Mutating an antibody Fv against EthD

The target was the ethyl tert-butyl ether degradation protein EthD from a Rhodobiaceae bacterium, possibly a single domain of it: MIKLSFCLTRKSHLSRSEFQDYWINKHAPLVKSVSKDLKILKYDQIHCQNFDYLDTLRRARVPEGDFPHDYDGIAELYWGSWNIFKNINNEKKSRDAARLLWEDESKFINFHKSPQMFSNIKEIF

The starting binder was an antibody Fv: VH: EVQLVESGGGLVQPGGSLRLSCAASGFTSSNYAMHWVRQAPGKGLEWVASIDVKEGSTSYADSVKGRFTISADTSKNTAYLQMNSLRAEDTAVYYCARREAALFQYWGQGTLVTVSS VL: DIQMTQSPSSLSASVGDRVTITCRASQSIYNDLAWYQQKPGKAPKLLIYSAFLLQSGVPSRFSGSRSGTDFTLTISSLQPEDFATYYCQQLYDGSYTFGQGTKVEIK

Predicted complex (target, then binder):
Amino acid sequence: MIKLSFCLTRKSHLSRSEFQDYWINKHAPLVKSVSKDLKILKYDQIHCQNFDYLDTLRRARVPEGDFPHDYDGIAELYWGSWNIFKNINNEKKSRDAARLLWEDESKFINFHKSPQMFSNIKEIF
Amino acid sequence: EVQLVESGGGLVQPGGSLRLSCAASGFTSSNYAMHWVRQAPGKGLEWVASIDVKEGSTSYADSVKGRFTISADTSKNTAYLQMNSLRAEDTAVYYCARREAALFQYWGQGTLVTVSS
Amino acid sequence: DIQMTQSPSSLSASVGDRVTITCRASQSIYNDLAWYQQKPGKAPKLLIYSAFLLQSGVPSRFSGSRSGTDFTLTISSLQPEDFATYYCQQLYDGSYTFGQGTKVEIK
């Protein structure tokens, strides 16, 4: 099983609440509607929040200077294997589904500040 | 269906005041940033002001700062533009707009403000 | 503020012509540019977002492109309903600057 993590930064003139509301209310249903075409096994939205104590945790590890870049959310998408993911673009309906998601993402995500990464999962518990 | 209806435009003398209304339907306006964009006769579009009720923030173009005030009444699902110290160059059609994410997708039909010198 | 310089200010064309309108940003705005069509007495209508993506319901004869800070709207074969004024808008920051517009008139 492989995971894509998409660490999201909002477009600069959106508030975090505008971003998160669009993401869950407009984008999430779109992902669900094309999930079979894209062979997505699981989709999680991690909505970043400003809870107290976070700066204390951060300062314990970064004793001075600016903290690393904050994100507004993290999208986590899961596939059965790399071969399954790699072969998605072989079908037109899957390419059309991927384009649909990309087009919607361009409305609210600052792509040049939103890194993506593939990972293998090591479950410890 | 998302709809925006502007009202309150009219003829006013220089130095006068006018309040525009933008009645929203098909959505809860306090959940979105609401905008005013104007267009002088025969001229281009100029963004004027925005309000985000949820964030408690307002912003204005430099050309209207100190003279115009954007506000909202959530119970009436309506945004307002209070225009004071009006000048001839404020003569324009005033559009209400709502963004869908970053995009100015929804527009009213506009209301004409004429400031005669 | 980010300035958007649009050209030409007007053009005359015939049905079936290829029409090209340009917009230049005063700084990098990446792909954060929209194109609008406005007909007389009507509100602007969003045509293109993210420099090259067609809004739903917009005919495929419209296209957008980008080279650095230069953006282009192209109408591949002008139709009678395309005689209008076109605006670019930067959506990179909170000043939301528009170009001054391009009027496309019938020849």

Binder residues carry HC (heavy chain) or LC (light chain), and unprefixed residues belong to the target. Numbering runs sequentially along each chain. All structures and outcomes came from a prediction model and may not reflect real binding.

The site comprised a loop at K11 to S15, helical residues from S17 to K26 and W102 to F108, and a loop around H112. CDR-H3 lay against H13, Y22, K107 and F108, with salt bridges from HC R99 to E18 and HC E100 to K26. HC K54 paired with D21, and LC D32 with K11. This design was the first lead.

With HC L103V applied, predicted binding was greatly reduced. The CDR-H3 leucine had packed against K107, and the variant could not be placed reliably on the target. Valine is shorter and branches nearer the backbone, so it may have failed to reach the lysine or to support the loop.

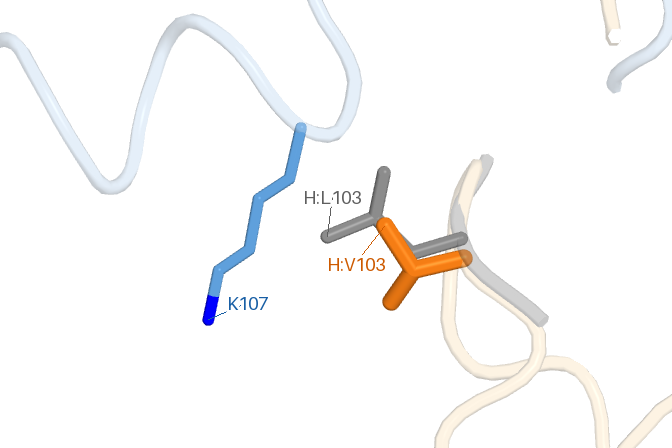
HC L103V near K107, with the old side chain gray, the new one orange and target residues blue. These views use one predicted model apiece and draw its polar contacts as dashes; the text follows the consensus of the predictions, so the two can differ.

HC A101V pushed predicted binding upward. Alanine had touched Y22, K107 and F108 from CDR-H3. Valine kept these, reached L14, and made backbone hydrogen bonds to H13 and E18. Its extra methyl groups probably filled a largely hydrophobic pocket better, outweighing hydrogen bonds lost from LC Y49 and LC S50. This became the current lead.

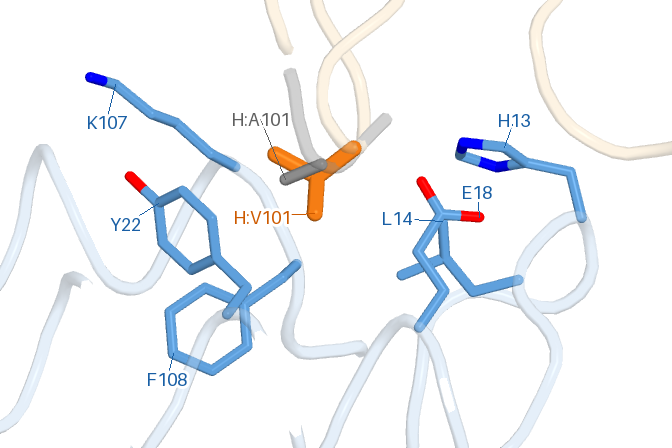
HC A101V among H13, L14, E18, Y22, K107 and F108.

Computed against the current lead, HC D52N, HC R99I and LC Y49S together were strongly negative for binding. No trustworthy pose emerged. HC R99 had packed on H13 and paired with E18, while the framework residue LC Y49 had rested on K107. Losing either could have been costly, but the mutations could not be separated.

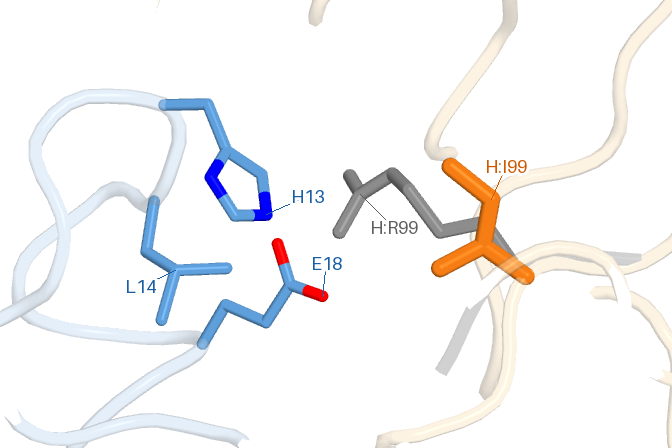
HC R99I laid onto the earlier design's pose, with H13, L14 and E18.

With HC D52N, LC L53I and LC L91I in place, the model appeared to outbind the current lead. In CDR-H2, aspartate had sat near the similarly negative E18, whereas neutral asparagine hydrogen-bonded to it, plausibly relieving repulsion. LC I53 kept the packing on W102 and E103, and LC I91 added packing on H13. HC N31 also gained contacts with S17 and E18, although HC V101 lost its backbone hydrogen bonds. All three mutations were carried forward, sharing the credit.

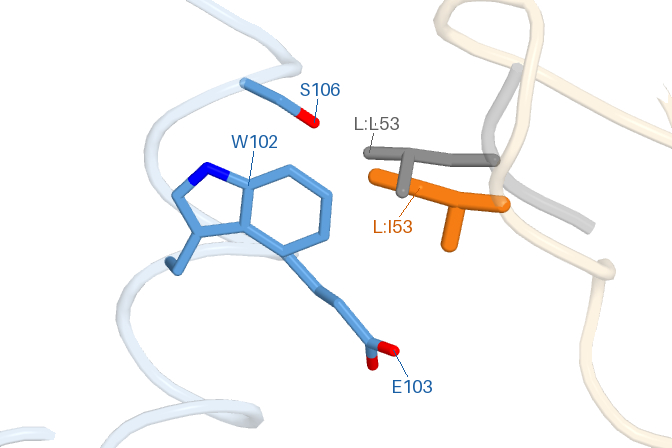
LC L53I beside W102, E103 and S106.

Predicted binding by the HC V53I variant resembled that of the current lead. Neither side chain at this CDR-H2 position held a lasting contact with the target, so the extra carbon probably had nothing to meet. Valine stayed.

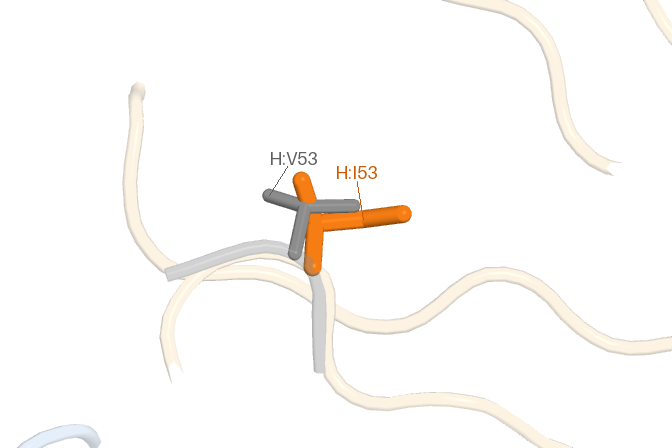
HC V53I, with no target residue close enough to draw.

Swapping in HC V53T, HC V101A and LC I91Y gave a weaker predicted binder, which was set aside. HC T53 remained off the interface, and LC Y91 added packing on K11. Alanine, however, gave up L14, and the HC E100 salt bridge to K26 disappeared. Underfilling the pocket would fit the earlier gain from valine, though the tyrosine may have contributed.

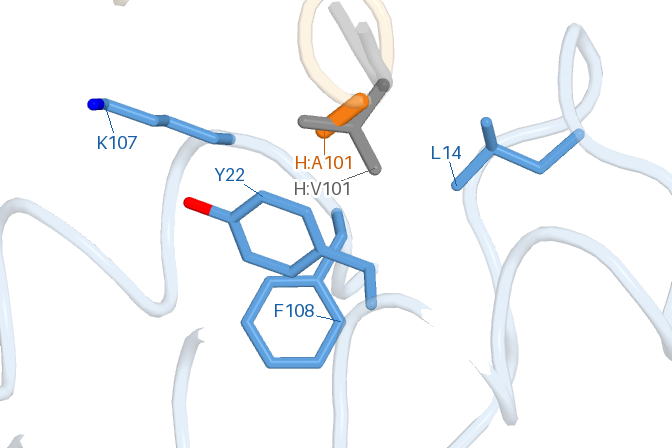
HC V101A with L14, Y22, K107 and F108.

With HC N52D, HC V101A and LC I53L applied, expected binding was sharply reduced. All three restored starting residues. HC D52 hydrogen-bonded to S15 but again put negative charge beside E18, HC A101 fell short of L14, and HC N31 lost contacts with S17 and E18. LC L53 packed as isoleucine had, making the HC mutations the likelier causes. The current lead stood.

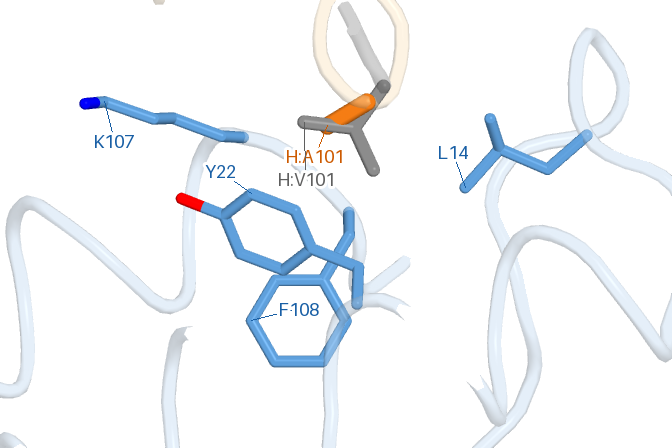
HC V101A shown against L14, Y22, K107 and F108.

HC E55S, HC E100L and LC D93G pushed modelled binding downward and were dropped. In CDR-H2, serine lost the glutamate's hydrogen bonds to S15 and S17. HC L100 still packed on Y22 but had no charge to pair with K26. LC D93 had only grazed S12 and H13, so the loss of the two glutamates seemed the better explanation.

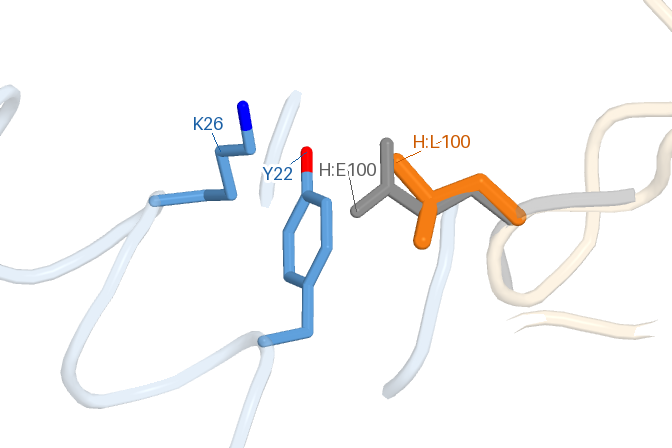
HC E100L beside Y22 and K26.

Computed against the current lead, HC N31Y, HC V101Y and HC A102E were markedly negative for binding and were not kept. In CDR-H1, tyrosine lost the asparagine's hydrogen bonds to S17 and D21. HC Y101 hydrogen-bonded to D21 but left L14, K107 and F108, while HC E102 lost both K11 and the backbone hydrogen bond with K107. The pose shifted, and the salt bridges to D21 and K26 broke. These larger side chains probably did not fit.

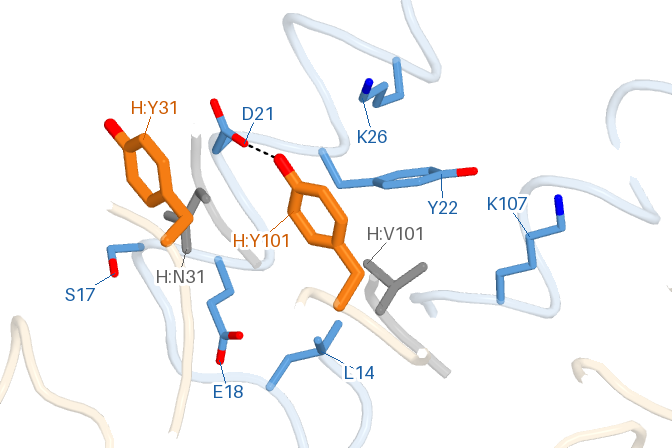
HC V101Y and HC N31Y with L14, S17, E18, D21, Y22, K26 and K107.

With HC E55D, HC V101I and LC I91L in place, the model appeared to underperform the current lead by far, and the variant was discarded. The shorter HC D55 only brushed S15, and LC L91 no longer packed on H13. HC I101 touched the same residues as valine, but neighboring HC E100 lost Y22 and K26. Isoleucine may have nudged the loop, although any of these conservative mutations could have mattered.

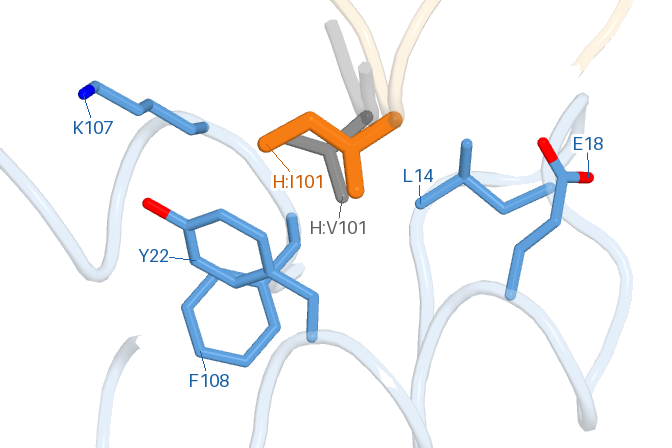
HC V101I among L14, E18, Y22, K107 and F108.

Predicted binding by the variant with HC R99G, LC Y30D and LC I91E trailed far behind the current lead, which remained. Glycine surrendered the E18 salt bridge and H13 packing. LC D30 still touched H112, and LC E91 touched H13 without the former backbone hydrogen bond. HC V101 also came away from L14 and F108, suggesting that a more flexible CDR-H3 sat less well in the pocket.

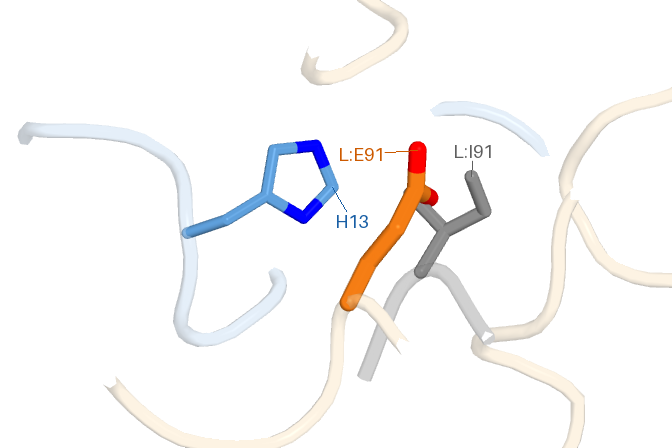
LC I91E next to H13.

Swapping in HC S29I left predicted binding about level with the current lead, so it was not adopted. The CDR-H1 serine had just skimmed K26, and isoleucine made no stable contact. HC Y32 gained a hydrogen bond to K26 while HC N31 lost contacts with S17 and E18, perhaps an even trade.

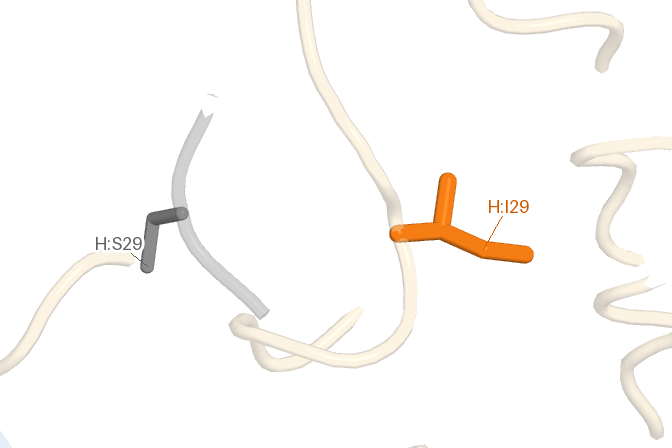
HC S29I, with the old binder laid onto the new pose and no target residue close enough to draw.

With HC S29I, LC N31D and LC S50A applied, predicted binding was enhanced. In CDR-L1, aspartate hydrogen-bonded to H112, where asparagine had held no regular contact. In CDR-L2, alanine replaced hydrogen bonds to S106 with packing, and neighboring LC Y49 regained its hydrogen bond to the E103 backbone. Since HC S29I alone had been neutral, the gain probably came from one or both LC mutations. This variant became the current lead.

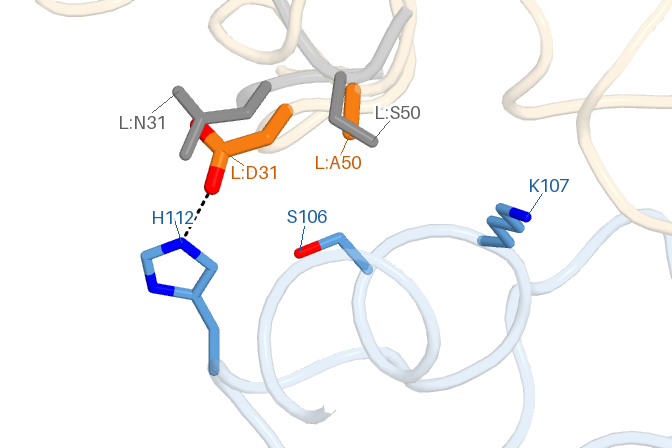
LC S50A and LC N31D with S106, K107 and H112.

HC Y32F, HC N52D and LC Y92W pushed expected binding downward and were not retained. HC F32 lost a marginal contact with K26, and LC W92 preserved the CDR-L3 tyrosine's contacts with S12 and H13. HC D52 once more exchanged a hydrogen bond to E18 for charge repulsion, the most plausible cause, though it was not isolated.

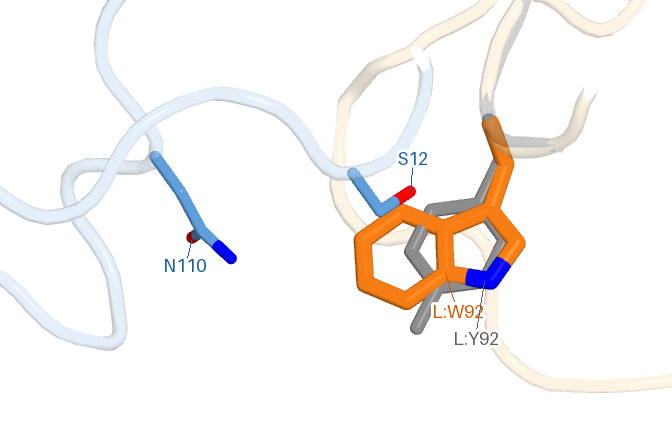
LC Y92W near S12 and N110.

The best design carried HC S29I, HC D52N, HC A101V, LC N31D, LC S50A, LC L53I and LC L91I. It had a confidently modelled interface and was predicted to bind far better than the start: VH: EVQLVESGGGLVQPGGSLRLSCAASGFTISNYAMHWVRQAPGKGLEWVASINVKEGSTSYADSVKGRFTISADTSKNTAYLQMNSLRAEDTAVYYCARREVALFQYWGQGTLVTVSS VL: DIQMTQSPSSLSASVGDRVTITCRASQSIYDDLAWYQQKPGKAPKLLIYAAFILQSGVPSRFSGSRSGTDFTLTISSLQPEDFATYYCQQIYDGSYTFGQGTKVEIK

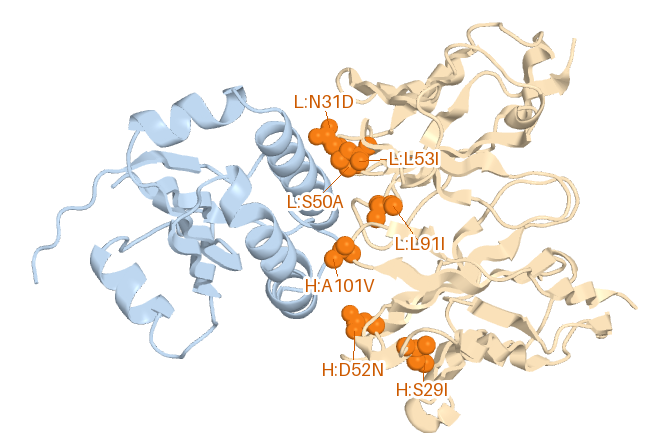
The final complex, with the target pale blue, the binder pale orange and side chains differing from the start as orange spheres.

For this target, the predictions favored a closely fitted CDR-H3: valine at HC 101 against L14, Y22, K107 and F108, a small alanine at HC 102, and leucine at HC 103 against K107. Around it they favored complementary charges, with HC R99 at E18, HC E100 at K26, HC K54 at D21 and LC D32 at K11. Neutral HC N52 suited E18, and HC E55 was long enough to hydrogen-bond to S15. The favored LC offered I91 to H13, D31 to H112, Y49 to K107, A50 to S106 and I53 to W102 and E103. HC 29 and HC 53 seemed to matter little.

The predictions argued against valine at HC 103 and preferred valine to alanine at HC 101. Less certainly, because these mutations came in groups, they disfavored larger residues at HC 101 and HC 102, an acid at HC 52, shortening HC E55, and removing the charge from HC R99 or HC E100.